# Mutants of a minibinder designed against an archaeal MPN domain-containing protein

The target is an MPN domain-containing protein from Archaea.

Target sequence: MWLIKKDTLQMIMEASKDSYPREFGALLRAEDNVIYEIALVPGTIQSDRYTLFYMYSKPIDFSLVGSVHSHPSGITKPSDEDLRMFSLTGKIHIIVGYPYNLKDYSAYDRSGNKVPLEIIGD

Starting binder sequence: MKKEILEEFLKMSSEELFEKLIKVGFKNLIDAEKADRLYNEVVGAYYEFVKKSKQYPEGHPYYKKSLKYFQDAATAIRAYIRLYLERKAQ

The predicted pose of the binder on its target:
């Protein structure tokens, strides 16, 4: 159902490596359930409360479908805080984990259920 | 020359990278529409941080948030440069 372009996932993994040990986070742009680009999260809305408010209150950008963030721990299961954020906005959420190889990810729906996400070429 | 300049950018602090990107023009180094959108987001993040850092003390949430946004922007541009260089080497 959900697909991600290889170059987009490579970008996420490389950004996560560069941020280590800090978490990297971004929004996901998709067309026809194909995730093709990341968008940066403006700094005025990056707290948990403001991130949730921004995602909920933002005028509709039809291409924004969800979020991604990195876990330096390597664990790609969502925390309780992640689950709270997932439940409020977005259709798909990706967690990538150290060491950030292309297979070090898991994807989740709004309810926190793990969903398939396949990589496609450029 | 372009390759060597991009490799030098990867060694810079986020602030240095950004000041150099403004002077050089990132589009002049990389031909891609996706790179233009990323560059514009990075420019916006930098100017927001400059603005907030003048208005608010270092511990203030707005200072911290704009700094995080700028850091993520710098990270994204470095990641893009690394991948661009890897693809050119192949």
């Amino acid at each position: 159902m959900w697909l991600i372009k290889k170059d987009t996932l490579q970008m996420i993994m490389e950004a996560s490596k560069d941020s280590y040990p800090r978490e990297f986070g971004a929004l996901l742009r998709a067309e026809d359930n194909v995730i093709y680009e990341i968008a940066l999260v403006p700094g005025t809305i990056q707290s948990d409360r403001y991130t949730l408010f921004y995602m909920y209150s933002k005028p509709i950008d039809f291409s924004l479908v969800g979020s991604v963030h990195s876990h330096p721990s390597g664990i790609t299961k969502p925390s309780d805080e992640d689950l709270r954020m997932f439940s409020l906005t977005g259709k798909i959420h990706i967690i990538v984990g150290y060491p950030y190889n292309l297979k070090d990810y898991s994807a989740y729906d709004r309810s926190g259920n793990k969903v398939p996400l396949e990589i496609i070429g450029d | 020359m372009k390759k060597e300049i991009l490799e030098e950018f990867l060694k810079m602090s986020s602030e240095e990278l950004f000041e150099k990107l403004i002077k050089v023009g990132f589009k002049n180094l990389i031909d891609a529409e996706k790179a233009d959108r990323l560059y514009n987001e990075v420019v916006g993040a930098y100017y927001e941080f400059v603005k907030k850092s003048k208005q608010y003390p270092e511990g203030h949430p707005y200072y911290k948030k704009s700094l995080k946004y700028f850091q993520d922007a710098a990270t994204a541009i470095r990641a893009y440069i690394r991948l661009y260089l890897e693809r050119k080497a192949q």

All structures are computer models, and all effects on binding are predicted from them rather than measured.

1. Thr75Asn replaces a threonine on binder helix 4 that touches target Ala15, Asp18 and Phe24 and hydrogen-bonds to Asp18 and Ser19. Predicted binding worsens sharply, and the starting design is kept. The mutant has no reliable bound model, so its contacts are unknown. The longer amide may fit poorly where a short hydroxyl side chain meets the target helix.

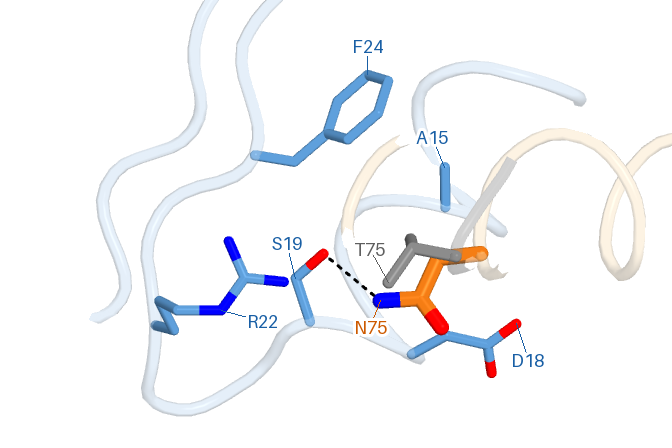
Thr75Asn near target Ala15, Asp18, Ser19 and Phe24, with the old side chain gray, the new one orange and target residues blue. Only one of the repeated predictions is pictured each time, with dashes for its possible hydrogen bonds; the description keeps to bonds found in a majority of the models.

2. Thr75Leu exchanges the same hydrogen-bonding threonine for a larger, nonpolar residue. The modelled grip on the target loosens, and the mutation is dropped. Leucine lies against target Ala15, Asp18, Ser19 and Phe24, but its side chain cannot hydrogen-bond, and binder Arg78 loses its salt bridge to target Asp18. Nonpolar contact seems a poor substitute for these polar interactions.

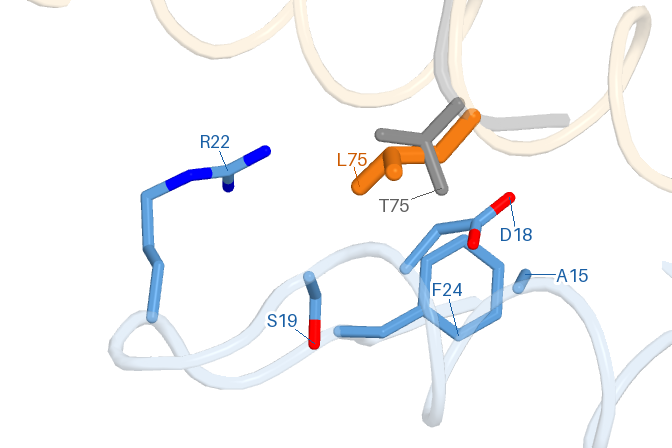
Thr75Leu with target Ala15, Asp18, Ser19 and Phe24.

3. Tyr69Trp enlarges a helix 4 ring that rests on the target loop from Leu40 to Gly43. The outcome is a predicted gain in binding, and this mutant becomes the best design so far. Tryptophan touches target Leu40, Val41, Pro42 and Tyr54 and hydrogen-bonds to the backbone of Leu40 and Val41. Binder Glu48, Lys52 and Tyr62 also gain contact with target Tyr50. The indole probably suits this loop by offering both a broad nonpolar face and an NH for exposed backbone.

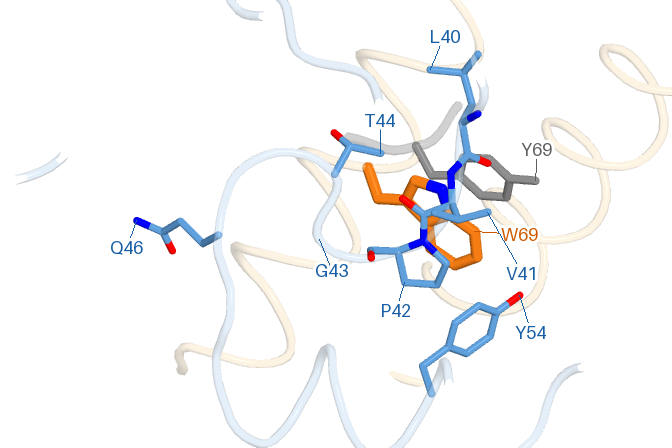
Tyr69Trp with target Leu40, Val41, Pro42, Gly43 and Tyr54.

4. Arg82Asp reverses the charge of a helix 4 residue that forms salt bridges with target Glu14 and Asp18. The computed result for engagement of the target is a large loss, so Arg82 stays. The mutant cannot be placed on the target with confidence. A carboxylate here would forfeit the salt bridges and probably be repelled by this acidic face of the target helix.

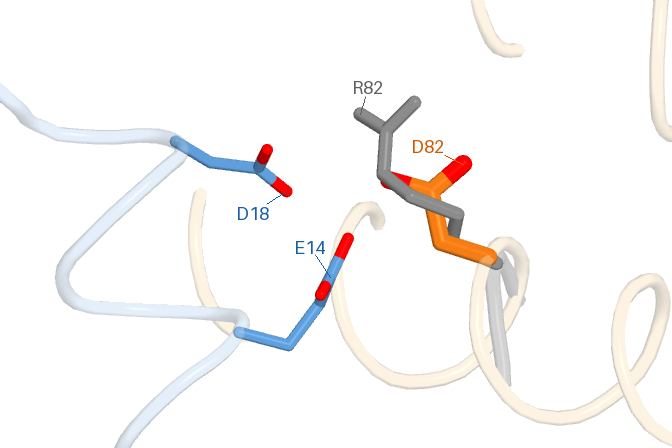
Arg82Asp with target Glu14 and Asp18.

5. Ala73Leu and Ala76Trp enlarge two helix 4 alanines that both touch target Leu40. The pair is a large loss for predicted binding and is discarded. Leu73 still meets target Leu40, and Trp76 reaches Met11, Ile38 and Leu40, but binder Glu41 loses its hold on target Arg29 and Leu40. The added bulk may prevent the neighboring binder helix 3 from seating closely, although neither mutation is tested alone.

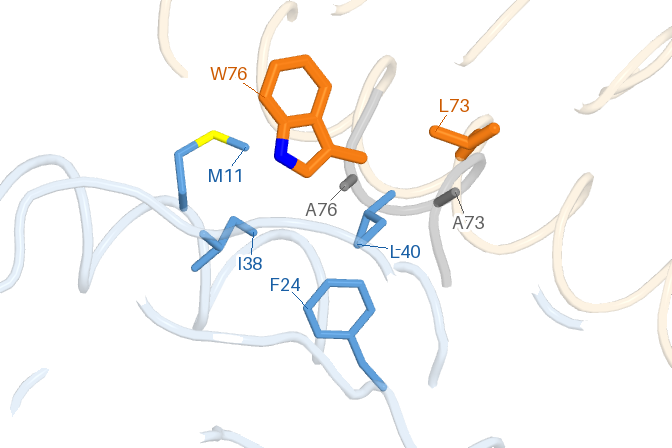
Ala73Leu and Ala76Trp with target Met11, Phe24, Ile38 and Leu40.

6. Asp72Glu and Ala79Thr both lie on helix 4. Asp72 pairs with target Arg22 and touches Phe24 and Gly25, while Ala79 sits against target Met11, Glu14 and Ala15. Against the target, the mutant is predicted to perform far worse than the best design so far and is set aside. No dependable complex emerges. Either larger side chain could crowd a closely fitting site.

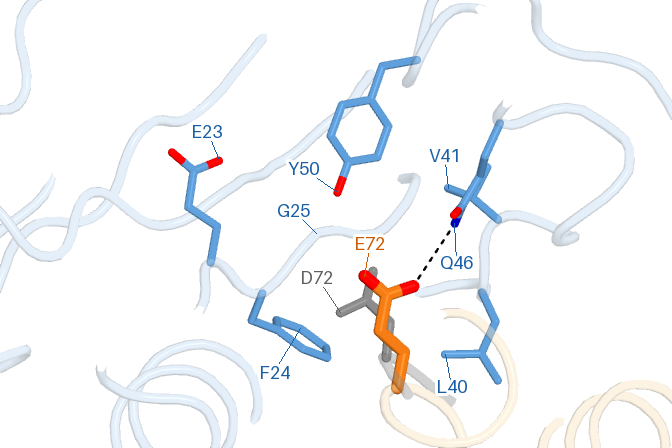
Asp72Glu with target Glu23, Phe24, Gly25 and Leu40.

7. Gln71Trp and Arg78Asn alter a helix 4 glutamine that touches target Arg22 and an arginine that forms a salt bridge with target Asp18. Modelled binding worsens, and neither is kept. Trp71 still lies against target Arg22, but Asn78 makes no lasting contact, and binder Asp72 and Thr75 lose their polar links to Arg22. Removing the long, positive side chain beside target Asp18 is a plausible cause, though the tryptophan may contribute.

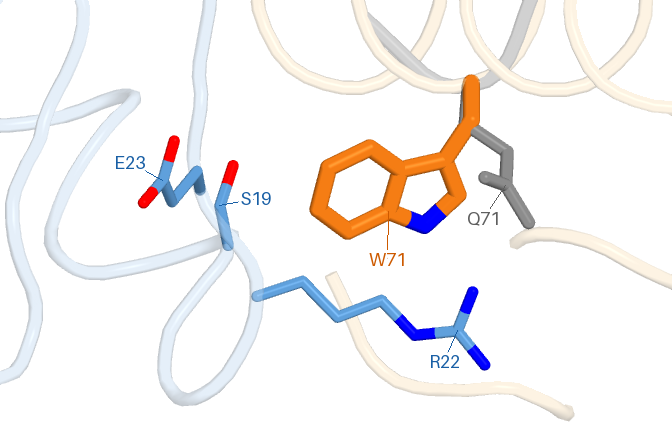
Gln71Trp with target Ser19, Arg22 and Glu23.

8. Arg37Glu reverses a helix 3 charge that pairs with target Glu37, and Ala79Tyr enlarges the alanine facing target Met11, Glu14 and Ala15. The predicted grip loosens greatly, and the pair is rejected. The bound arrangement is too uncertain to read. Repulsion from target Glu37 and a ring too large for the gap between the helices are both reasonable explanations.

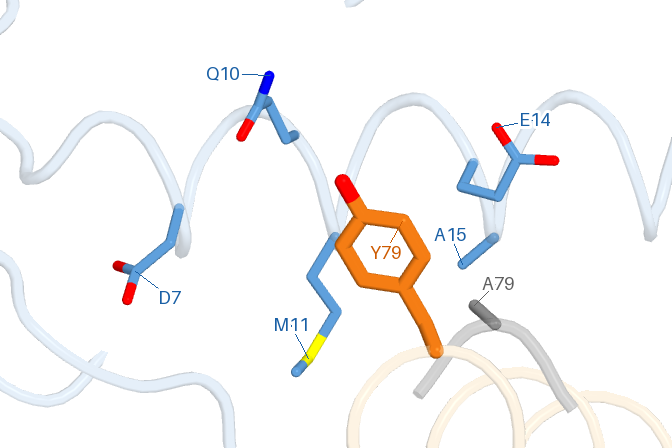
Ala79Tyr with target Gln10, Met11, Glu14 and Ala15.

9. Ala73Ser adds a hydroxyl to a helix 4 alanine touching target Leu40. The outcome is no real change in predicted binding, and alanine is retained. Serine only grazes Leu40. Binder Asp72 and Thr75 lose their polar links to target Arg22, while Thr75 settles against target Ser19. Position 73 apparently tolerates a small polar residue, and those links to Arg22 may be worth little.

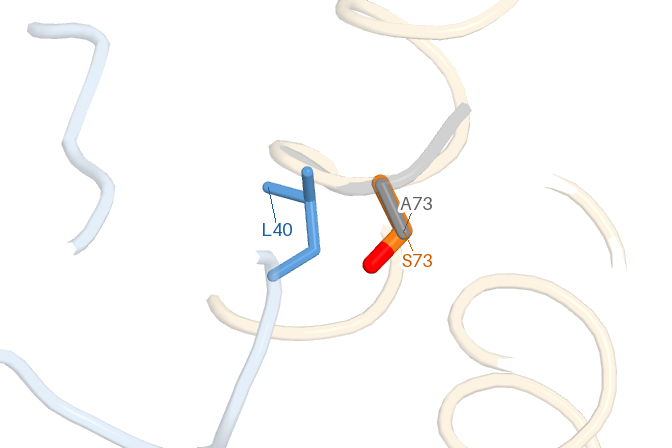
Ala73Ser with target Leu40.

10. Tyr62Phe removes the hydroxyl from a helix 4 tyrosine touching target Tyr50, and Gln71Asp puts an acid in place of the glutamine beside target Arg22. The expected effect on engagement is a loss, so both are dropped. Asp71 forms a salt bridge with target Arg22, but Phe62 has no steady partner, and binder Glu48 and Lys52 also leave target Tyr50. The new charge pair seems not to repay what is lost, although the two mutations cannot be judged separately.

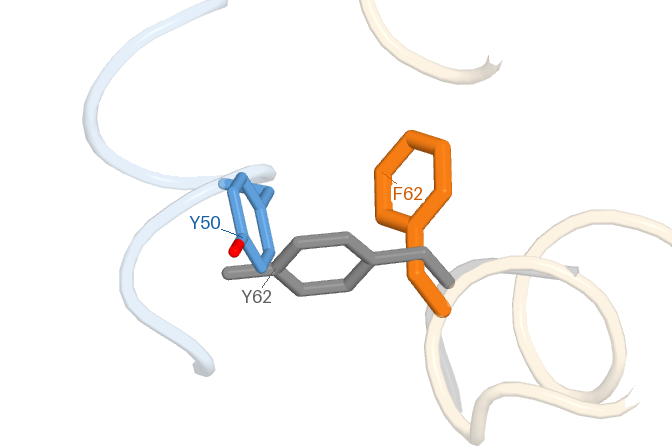
Tyr62Phe with target Tyr50.

11. Phe9Leu changes a helix 1 residue with no lasting target contact. Thr75Ser, made with it, removes a methyl group from the threonine that now touches target Ala15, Asp18 and Phe24 and hydrogen-bonds to Ser19 and Arg22. The pair is a large gain for predicted binding and joins Trp69 in the best design so far. Ser75 hydrogen-bonds to target Asp18 and Ser19, while the salt bridges from binder Asp72 to target Arg22 and from binder Arg82 to target Glu14 lapse. Serine may place its hydroxyl with less crowding, but Leu9 could also matter through the binder's own fold.

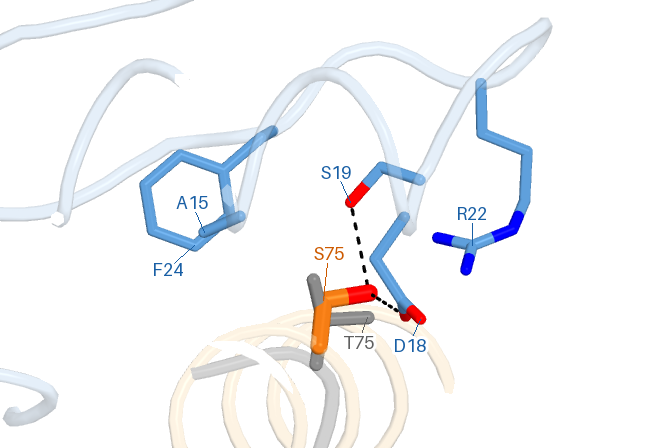
Thr75Ser with target Ala15, Asp18, Ser19, Arg22 and Phe24.

12. Ser75Met puts a long, nonpolar side chain in place of the serine bonded to target Asp18 and Ser19. In the predictions, the mutant performs far worse than the best design so far, and serine stays. Methionine touches the same residues without hydrogen-bonding. Binder Arg78 loses its salt bridge to target Asp18, as it does with leucine at 75, and binder Ala79 leaves target Met11. Bulk here seems to disturb neighboring contacts along the helix.

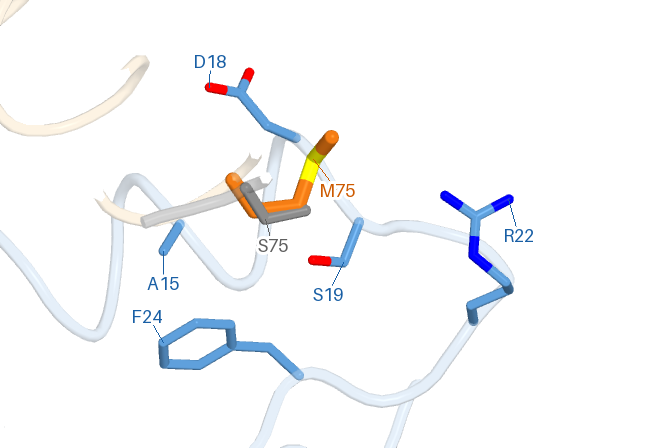
Ser75Met with target Ala15, Asp18, Ser19 and Phe24.

13. Glu48Gln neutralizes a helix 3 residue hydrogen-bonded to target Tyr50, and Ser75Glu replaces the serine bonded to target Asp18 and Ser19. Computed binding worsens greatly, and neither mutation is carried forward. Modelling gives no trustworthy placement. A long acid beside target Asp18 would add repulsion to crowding, in keeping with the other results at 75, though a cost from Gln48 cannot be excluded.

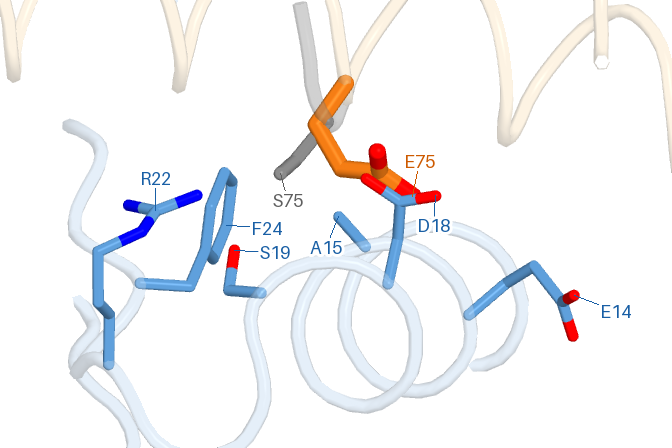
Ser75Glu, laid onto the earlier design's pose, with target Glu14, Ala15, Asp18 and Ser19.

14. Val42Ala trims a helix 3 valine that only brushes target Leu40. The predicted grip tightens, and the mutant becomes the best design so far. Alanine has just as little contact with Leu40, but binder Leu38, a helical turn away, now rests against target Ile38 and Leu40. The benefit is probably indirect, with the smaller residue letting its neighbor settle onto this nonpolar patch.

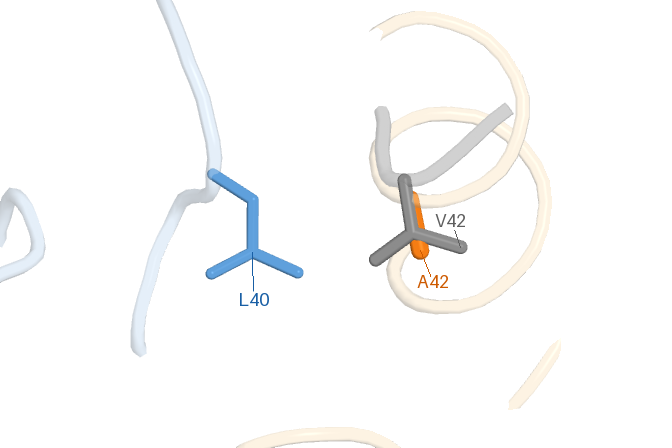
Val42Ala with target Leu40.

15. Leu38Gln and Glu41Ala both lie on helix 3. Binder Leu38 touches target Met11, Ile38 and Leu40, while binder Glu41 pairs with target Arg29, lies against Leu40 and hydrogen-bonds to its backbone. The outcome is a predicted loss of binding, and the pair is discarded. Gln38 bonds to the backbone of target Ile38 and still touches Leu40, but no longer Met11, and Ala41 scarcely reaches Leu40. Poorer coverage of the nonpolar patch is a likely reason, and either mutation could contribute.

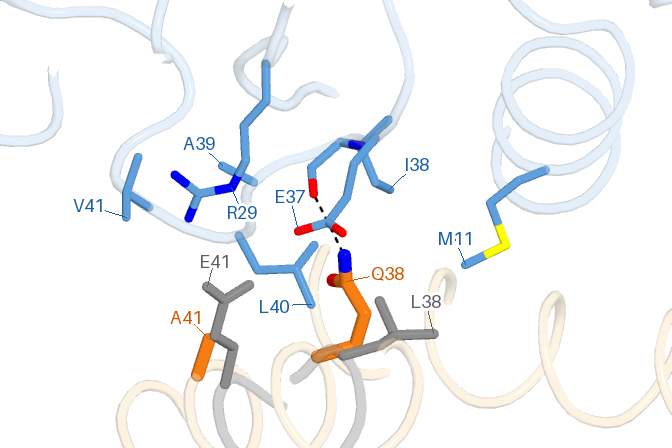
Leu38Gln and Glu41Ala with target Met11, Arg29, Ile38 and Leu40.

16. Asp72Gln removes the charge from a helix 4 residue that touches target Phe24 and Gly25 and hydrogen-bonds to the Gly25 backbone. Predicted engagement is essentially unchanged, and aspartate is retained. Glutamine reproduces these contacts, which suggests that the charge is dispensable in this design. Since glutamine is about as long as glutamate, length at 72 also looks less likely to explain mutant 6.

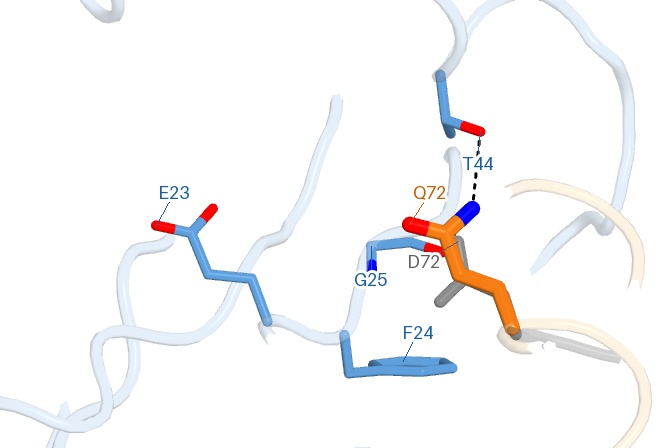
Asp72Gln with target Glu23, Phe24, Gly25 and Thr44.

17. Ala76Leu and Ala79Asp replace two helix 4 alanines, the first facing target Leu40 and the second target Met11, Glu14 and Ala15. Together they are a large loss for modelled binding, so both alanines stay. No bound position is predicted with confidence. Leucine may be too large, and aspartate would bring negative charge close to target Glu14. Every enlargement at 76 or 79 fares badly, though each comes with a second mutation.

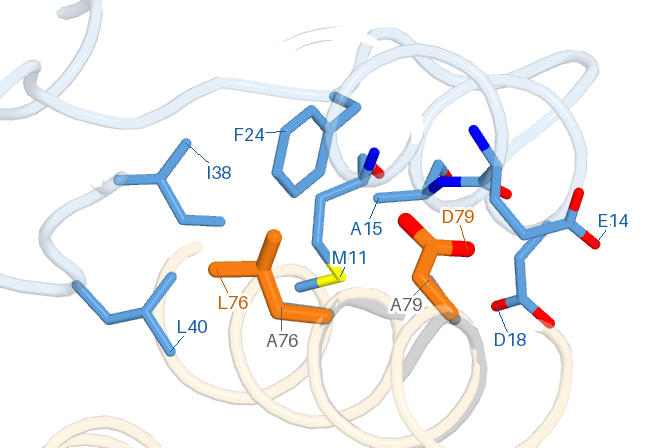
Ala76Leu and Ala79Asp, laid onto the earlier design's pose, with target Met11, Glu14, Ala15 and Leu40.

18. Glu41Met replaces the helix 3 glutamate that pairs with target Arg29 and both touches and hydrogen-bonds to Leu40. The mutant is predicted to perform on par with the best design so far, and glutamate is kept. Methionine gives up the polar interactions and lies along target Ala39 and Leu40. Nonpolar contact apparently compensates, so reach may matter more than charge here.

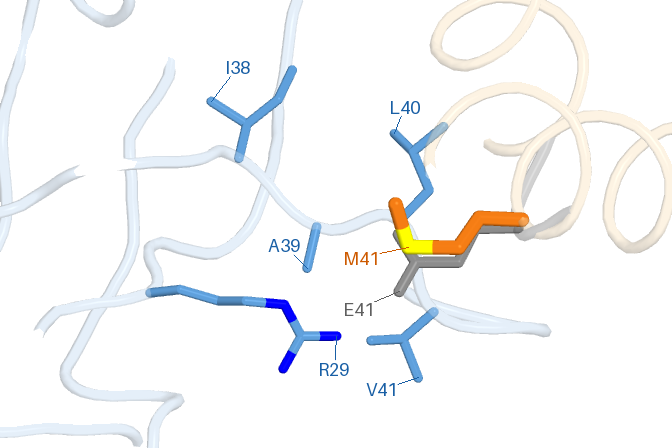
Glu41Met with target Arg29, Ile38, Ala39 and Leu40.

The best design overall is mutant 14, which carries Phe9Leu, Val42Ala, Tyr69Trp and Thr75Ser. It is predicted to bind far better than the starting design, and its interface is modelled with confidence.

Final binder sequence: MKKEILEELLKMSSEELFEKLIKVGFKNLIDAEKADRLYNEAVGAYYEFVKKSKQYPEGHPYYKKSLKWFQDAASAIRAYIRLYLERKAQ

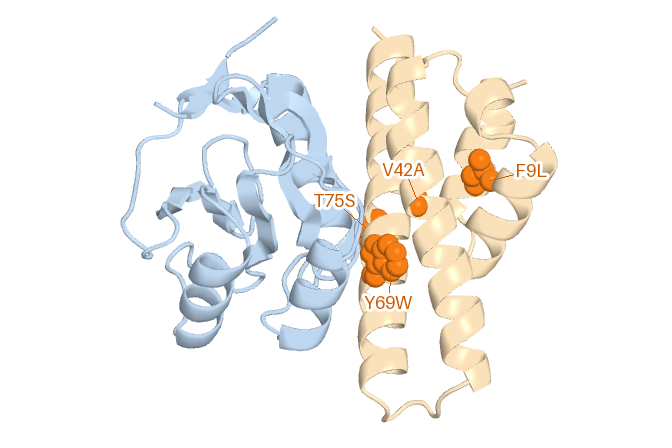
The final complex, with the target pale blue, the binder pale orange and side chains that differ from the start as orange spheres.

The predictions favor a binder whose helix 4 lies close against the target helix from Gln10 to Ser19. Binder position 75 is best served by a small hydroxyl side chain that bonds to target Asp18 and Ser19, and every residue tried there that is larger than threonine lowers predicted binding. Alanine appears preferable at 76 and 79. Long, positive side chains suit the acidic face formed by target Glu14 and Asp18, with binder Arg82 supported by a single mutation and Arg78 only by a paired one.

Around target Leu40, the predictions favor tryptophan at binder position 69, a small residue at 42 and probably a nonpolar leucine at 38. There is more latitude at binder 41 (glutamate or methionine), 72 (aspartate or glutamine) and 73 (alanine or serine), and salt bridges to target Arg22 and Arg29 seem optional. The changes to avoid are added bulk at 75, 76 or 79, acidic residues facing target Glu14 and Asp18, and thinner coverage of the nonpolar patch formed by target Met11, Ile38 and Leu40.